The target is TusB, a subunit of a sulfurtransferase complex from Oceanospirillaceae. The site spans helices, strands and loops, mixing hydrophobic side chains with an acidic patch.

Target sequence: MSKTLHTLNTSPSDSSTLAQCLATLSDDDVLLLIEDGVYLTLPAHRDKLPDTVKLHALAVDLEARGIQETGKIIAITDPEFVNLTLSCDRVVSWF

Starting antibody Fv: VH: QVQLVQSGAEVKKPGASVKVSCKAFGYTFTYYFIHWVRQAPGQGLEWVGWILPELGKTNYAQKFQGRVTMTRDTSISTAYMELSRLRSDDTAVYYCARHDLRRNGFDIWGQGTMVTVSS VL: DIQMTQSPSSVSASVGDRVTIACRASESIQRALNWYQQRPGKAPQLLIYAINRLHSGVPSRFSGSGSGTDFTLTINSLQPEDFATYYCQQLLIRSSTFGGGTKLEIK

Predicted starting complex, target first:
């Protein structure tokens, strides 16, 4: 079964890019929020993300923006990001 | 400044081995894959493989399986590619490149190392 | 392996012209398509990533388009520094493949 890592770096205000990314996700895929995409972890944006997606956010980007995420979003380090790519068959970047 | 600096040109005979180095400056070496790409004179780009410096894990193009070994020394931020049992069609410029996962592209390239295999 | 086919293999054009270069993947690569520029005697340089995103410092006369298997690089209003060889690349984590290249020559 093919597994894709999706990275998303656009802010929640770019609803078109987010919608395209979510429409492309399959059940085994992983979504990683990076740069301004980490704002999707804020409570105001939780309804934009399906509950069934394993959701990761890059820790350095959360820290740079002063975001302390909790719950079902997993903060990962840069080395963990690299390791996550090894567990996937491909990477697709959404800007 | 972020850069990759490669070792100098090599001239080898068929059957020998060559080891090219690629030293990283100005960024955290273990956060990025290093890819190796070669280009024979007048030809296009050919992907050789990658190494993940954090773990030393590698993946090679099938054409090079059994002849290429990629290693690294994280204490000096340096990646290596060794190609054995050289033949004349291995004559090429060998590049190392940093894989930026955030953009999913090779954003920094070494200057290239010419390897000439004389027949 | 995913094969990348570029066309044409060479183009002759004049300063100010508009040029398009095509790239086709043998199977869907979704958005994992990059373009590189290589000037003679130099290493390749990243030009476009994720189909249509300009790398830092790349002039706006460059653009990319396409989806899935069919992709295009467009250069509007060619400049003297644009005469180079252009490569497309699929970059899925487990392996990568480059197109055969398109040499853009001054007419």
């Amino acid at each position: 079964m093919s597994k894709t890592l999706h990275t998303l770096n656009t802010s929640p205000s770019d609803s078109s890019t987010l919608a395209q990314c979510l429409a492309t996700l399959s059940d085994d895929d992983v979504l990683l929020l990076i740069e301004d995409g980490v704002y999707l972890t804020l409570p105001a944006h939780r309804d934009k993300l399906p509950d069934t997606v394993k959701l990761h956010a890059l820790a350095v980007d959360l820290e740079a923006r002063g975001i302390q995420e909790t719950g079902k979003i997993i903060a990962i380090t840069d080395p963990e990001f690299v390791n996550l790519t090894l567990s996937c068959d491909r990477v697709v970047s959404w800007f | 400044q972020v850069q990759l600096v490669q070792s100098g040109a090599e001239v080898k005979k068929p059957g020998a081995s060559v080891k090219v180095s690629c030293k990283a400056f100005g960024y955290t070496f273990t956060y990025y894959f290093i890819h190796w790409v070669r280009q024979a004179p007048g030809q296009g780009l050919e992907w050789v493989g990658w190494i993940l410096p954090e773990l030393g894990k590698t993946n090679y193009a099938q054409k090079f399986q059994g002849r290429v070994t990629m290693t690294r020394d994280t204490s000096i931020s340096t990646a290596y590619m060794e190609l054995s049992r050289l033949r004349s069609d291995d004559t090429a410029v060998y590049y190392c490149a940093r894989h930026d996962l955030r953009r999913n592209g090779f954003d920094i390239w070494g200057q290239g190392t010419m390897v000439t295999v004389s027949s | 392996d995913i094969q990348m086919t570029q066309s044409p293999s060479s183009v002759s054009a004049s300063v100010g012209d508009r040029v398009t270069i095509a790239c086709r993947a043998s199977e869907s690569i979704q958005r994992a398509l990059n373009w590189y520029q290589q000037r003679p005697g130099k290493a390749p340089q990243l030009l476009i990533y994720a189909i249509n995103r300009l790398h830092s410092g790349v002039p706006s006369r460059f653009s990319g388009s396409g989806s899935g298997t069919d992709f295009t690089l467009t250069i509007n209003s060619l400049q003297p520094e644009d005469f180079a060889t252009y490569y497309c690349q699929q970059l899925l984590i487990r392996s990568s493949t480059f197109g055969g290249g398109t040499k853009l020559e001054i007419k």

All structures and binding outcomes here are predicted by computation, and none is measured. Numbering runs sequentially along each chain. Binder residues are marked heavy or light; all others belong to the target. Each round is compared with the incumbent, the best design so far.

## Round 1

What do heavy L55N and light R31N do?

Result: Predicted affinity increases, and this design becomes the incumbent. Heavy Asn55 hydrogen-bonds to Asn83, which leucine only grazes. Light Asn31 keeps the bond to the Ser93 backbone but loses packing against Val92 and Trp94. The new polar pairing may outweigh that loss, though neither substitution is tested alone.

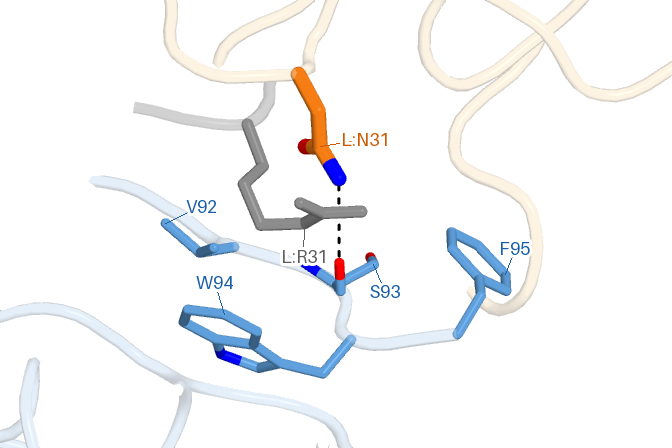
Light R31N beside target Val92, Ser93 and Trp94, with the old side chain gray, the new one orange and target residues blue. Here and below, any dashes link polar atoms that lie close in one sampled model; the text follows the consensus of the predictions, so the two can differ.

## Round 2

How does light Q30I/N31R fare?

Result: Predicted affinity is about the same, so the incumbent stays. Light Ile30 packs against Thr24 and Val92, and light Arg31 recovers Val92 and Trp94. The contacts do not explain why this extra packing brings no gain.

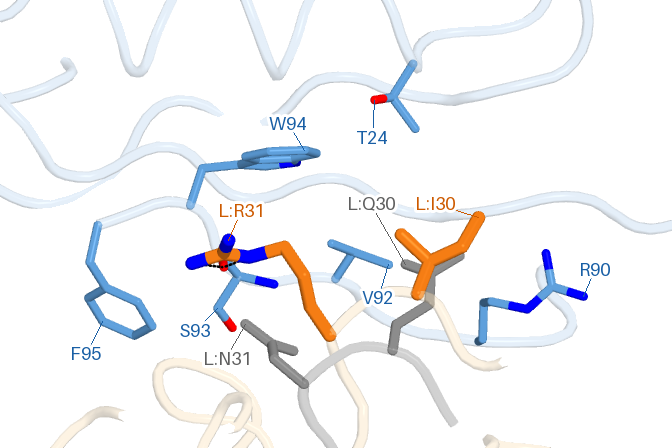
Light Q30I/N31R near target Thr24, Val92 and Trp94.

## Round 3

What follows from heavy N55E/H99G with light Q30L/N31R?

Result: The design is predicted to bind far more weakly and is dropped. It cannot be placed reliably on the target, so its contacts are unknown. Disturbing the Asn83 bond or loosening CDR-H3 with glycine could contribute.

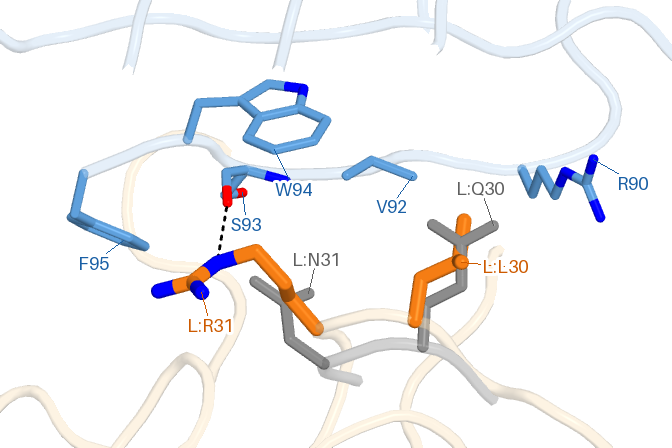
Light Q30L/N31R with target Arg90, Val92 and Trp94.

## Round 4

What is the effect of heavy Y31K/L52Y?

Result: The pair is expected to reduce affinity and is not kept. Heavy Lys31 forms a salt bridge with Asp78 but gives up Pro79, while heavy Tyr52 keeps Val82 and loses Leu86. The Asn83 bond also disappears. The added charge pair apparently cannot make up for these losses.

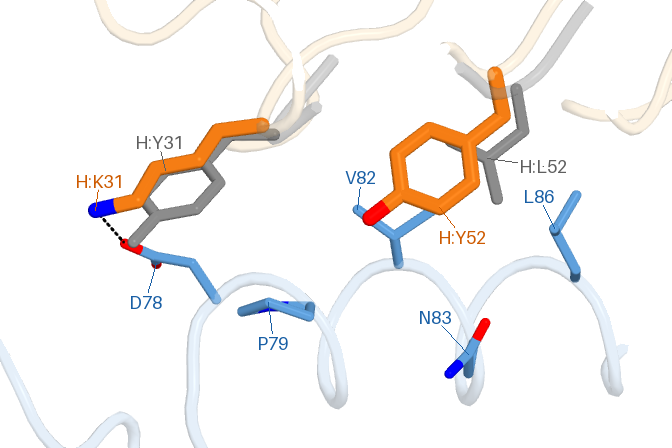
Heavy Y31K/L52Y near target Asp78, Pro79, Val82 and Leu86.

## Round 5

What happens with light R53Q/R94K?

Result: Computed affinity is essentially unchanged, and the incumbent stands. Light Gln53 rests against Phe95 as arginine does. Light Lys94 exchanges a salt bridge with Asp89 for bonds to the Leu86 and Cys88 backbones, possibly an even trade.

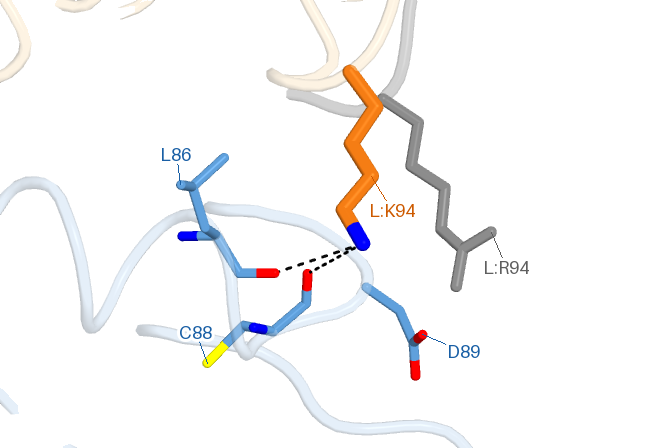
Light R94K beside target Leu86, Cys88 and Asp89.

## Round 6

How do heavy T30L/N55Y and light L92V/I93L compare?

Result: This set is computed to be unfavorable and is discarded. Heavy Leu30 makes no lasting contact, and heavy Tyr55 still bonds to Asn83. Light Val92 reaches Arg90, but light Leu93 retains only Thr85, losing Arg90 and Val91. That altered fit is one possible cause among four substitutions.

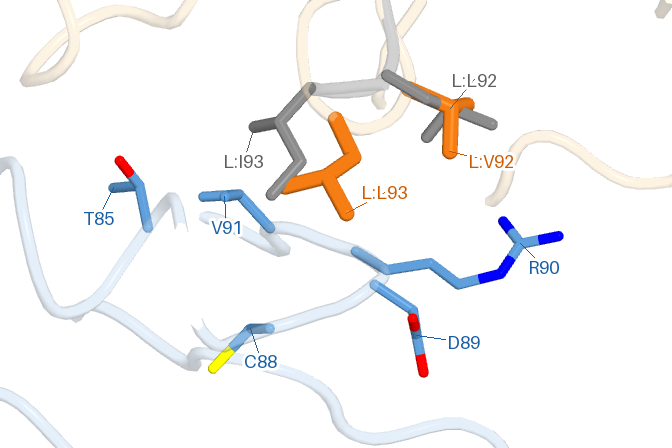
Light L92V/I93L near target Thr85, Arg90 and Val91.

## Round 7

What does light N31R/L92F/I93R/R94K do?

Result: The design is predicted to bind more tightly and becomes the incumbent. Light Phe92, replacing a leucine without stable contacts, lies against Arg90 and Val92 and forms a backbone-to-backbone hydrogen bond with Val91. Light Arg31 regains Val92 and Trp94, and light Lys94 swaps the Asp89 bridge for the Leu86 backbone. Light Arg93 loses isoleucine's packing and sits near the similarly charged Arg90, a likely cost that the gains along the strand may offset.

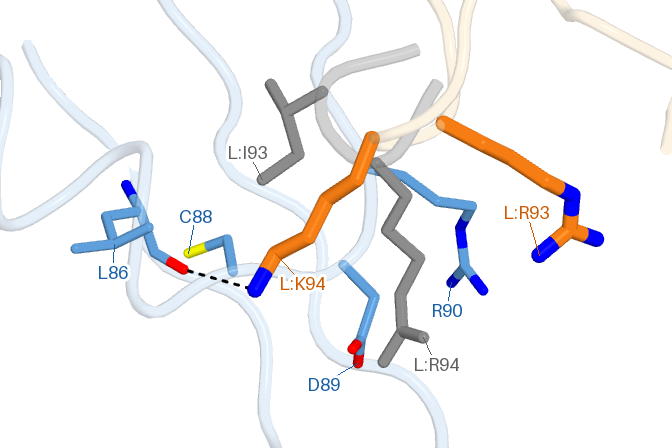
Light I93R/R94K near target Leu86, Asp89 and Arg90, with the old binder overlaid on the new pose.

## Round 8

What comes of heavy F33M/R103I?

Result: Predicted affinity decreases sharply, and the incumbent stays. Heavy Phe33 contacts Val82, Thr85 and Leu86, whereas methionine reaches only Val82. Heavy Ile103 loses arginine's salt bridge to Glu35 and only brushes Phe95. Either loss could matter.

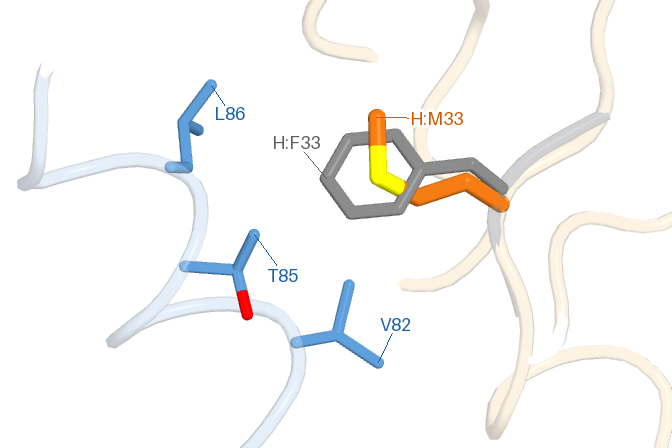
Heavy F33M beside target Val82, Thr85 and Leu86.

## Round 9

How do heavy F33Y and light R31W fare?

Result: They are computed to be strongly unfavorable and are dropped. Heavy Tyr33 hydrogen-bonds to Thr85 but loses phenylalanine's packing, suggesting that a hydroxyl suits this mostly hydrophobic patch poorly. Light Trp31 loses arginine's packing and Ser93 bond, and light Phe92 loses its bond to Val91.

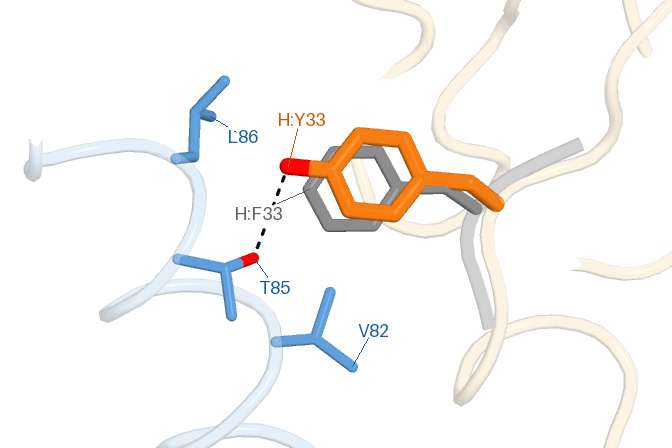
Heavy F33Y beside target Val82, Thr85 and Leu86.

## Round 10

What happens with heavy N55M and light F92Q?

Result: The design is predicted to bind much worse and is not kept. Heavy Met55 loses the Asn83 hydrogen bond. Light Gln92 keeps Arg90 and the Val91 backbone bond but lets go of Val92. The amide at heavy 55, the ring at light 92, or both seem to matter.

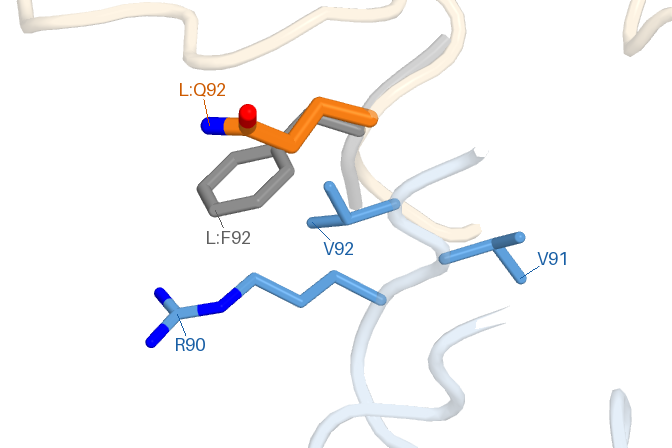
Light F92Q alongside target Arg90, Val91 and Val92.

## Round 11

What is the effect of light Q30I/R53Q?

Result: The pair is expected to enhance affinity and joins the incumbent. Light Ile30 extends glutamine's Val92 contact to Thr24 and Trp94, plausibly a better hydrophobic fit. Light Gln53 stays against Phe95 but loses a bond to its backbone. Heavy Arg102 also switches a salt bridge from Asp78 to Glu35. With other partners in rounds 2 and 5, these substitutions bring no net gain, so context may matter.

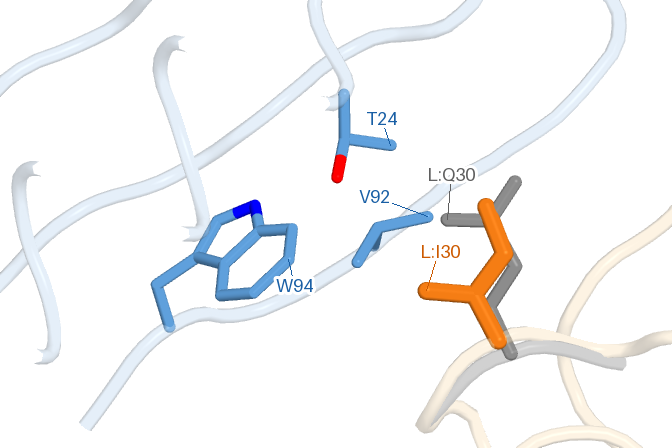
Light Q30I near target Thr24, Val92 and Trp94.

## Round 12

What do heavy Y31G and light Q53R do?

Result: Predicted affinity decreases, so neither is kept. Heavy Gly31 has no ring to lay against Asp78 and Pro79, and the Asn83 bond is lost too. Light Arg53 preserves the Phe95 contact, which makes the missing tyrosine the likelier cause.

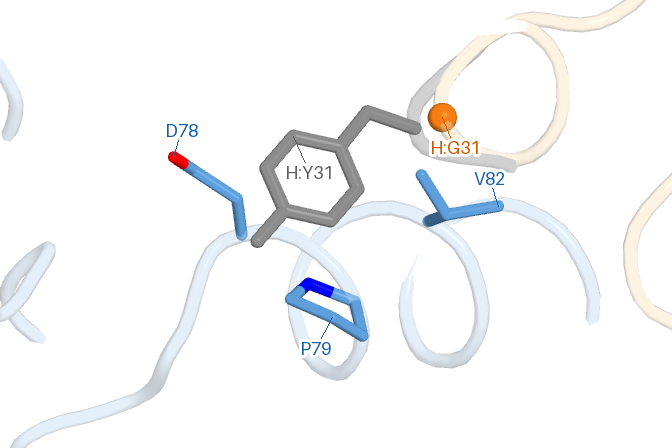
Heavy Y31G near target Asp78, Pro79 and Val82.

## Round 13

How does heavy H99Q/F106L compare?

Result: It is predicted to bind about equally well, and the incumbent stands. Neither position engages the target consistently before or after substitution, which may explain the tolerance.

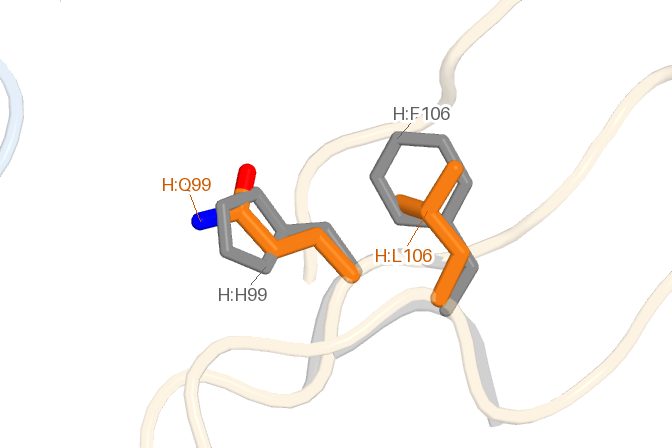
Heavy H99Q/F106L, with no target residue near enough to draw.

## Round 14

What follows from heavy K57V with light K94D?

Result: This design is predicted to bind more weakly and is discarded. Heavy Val57 maintains the Leu86 contact. Light Asp94 loses the bond to the Leu86 backbone and brings a negative charge near Asp89, probably a poor match.

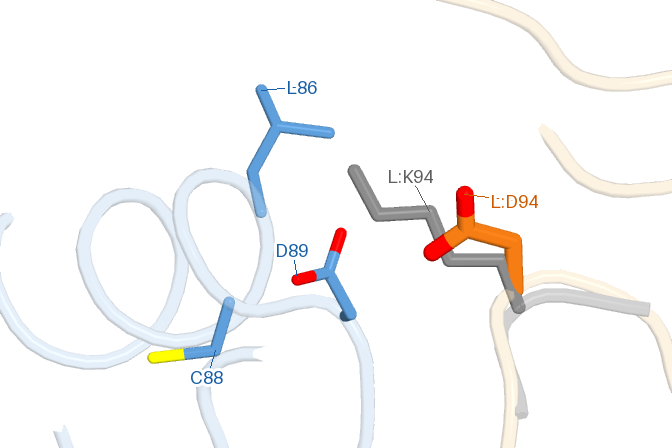
Light K94D beside target Leu86, Cys88 and Asp89.

## Round 15

What comes of heavy R102N/R103Y?

Result: The pair is expected to reduce affinity greatly and is dropped. In the incumbent, heavy Arg102 packs against Ile34 and forms salt bridges with Glu35 and Asp61, while heavy Arg103 only skims Ser93 and Phe95. The variant has no dependable modelled position, but removing positive charge beside the acidic patch is a plausible cause.

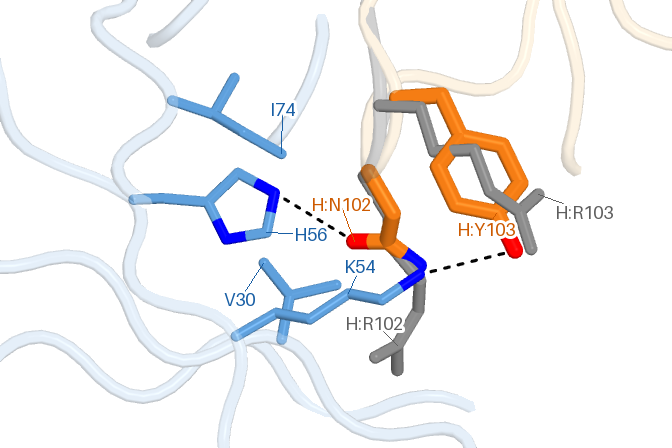
Heavy R102N/R103Y with target Val30, Lys54, His56 and Ile74, the old binder overlaid on the new pose.

## What the predictions favor

The best design comes from round 11 and is predicted to bind far more tightly than the start, with a confidently modelled interface. It carries heavy L55N and light Q30I/R53Q/L92F/I93R/R94K.

Final sequence: VH: QVQLVQSGAEVKKPGASVKVSCKAFGYTFTYYFIHWVRQAPGQGLEWVGWILPENGKTNYAQKFQGRVTMTRDTSISTAYMELSRLRSDDTAVYYCARHDLRRNGFDIWGQGTMVTVSS VL: DIQMTQSPSSVSASVGDRVTIACRASESIIRALNWYQQRPGKAPQLLIYAINQLHSGVPSRFSGSGSGTDFTLTINSLQPEDFATYYCQQLFRKSSTFGGGTKLEIK

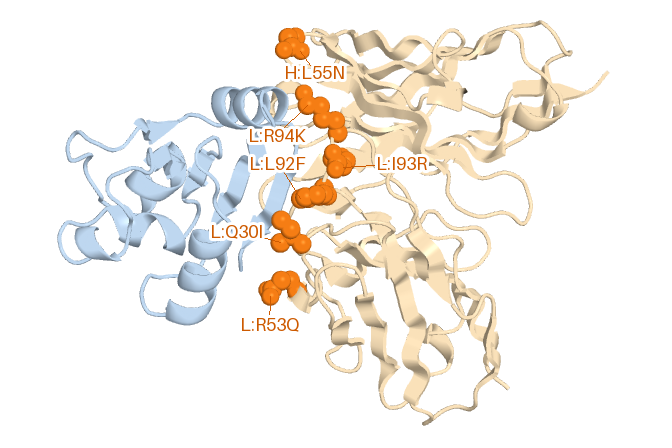
The final complex, with the target pale blue, the binder pale orange and side chains that differ from the start as orange spheres.

Because substitutions always come in groups, preferences at single positions are inferences. Along the helical stretch from Asp78 to Leu86, the predictions favor aromatic or aliphatic packing from heavy Tyr31, heavy Phe33 and heavy Leu52, supported by the unvaried heavy Trp50 and heavy Leu101. Heavy Asn55 supplies a small hydrogen-bonding partner for Asn83, and heavy Arg102 supplies positive charge for Glu35 and Asp61.

Along the strand from Arg90 to Trp94, they favor a branched hydrophobic side chain at light 30, arginine at light 31 and an aromatic ring at light 92, together with hydrogen bonds to the target backbone. Light 94 accepts lysine or arginine.

The changes to avoid are removing the CDR-H3 arginines, replacing the rings at heavy 31 and heavy 33, putting bulky aromatics at heavy 52 or light 31, and placing an acid beside Asp89.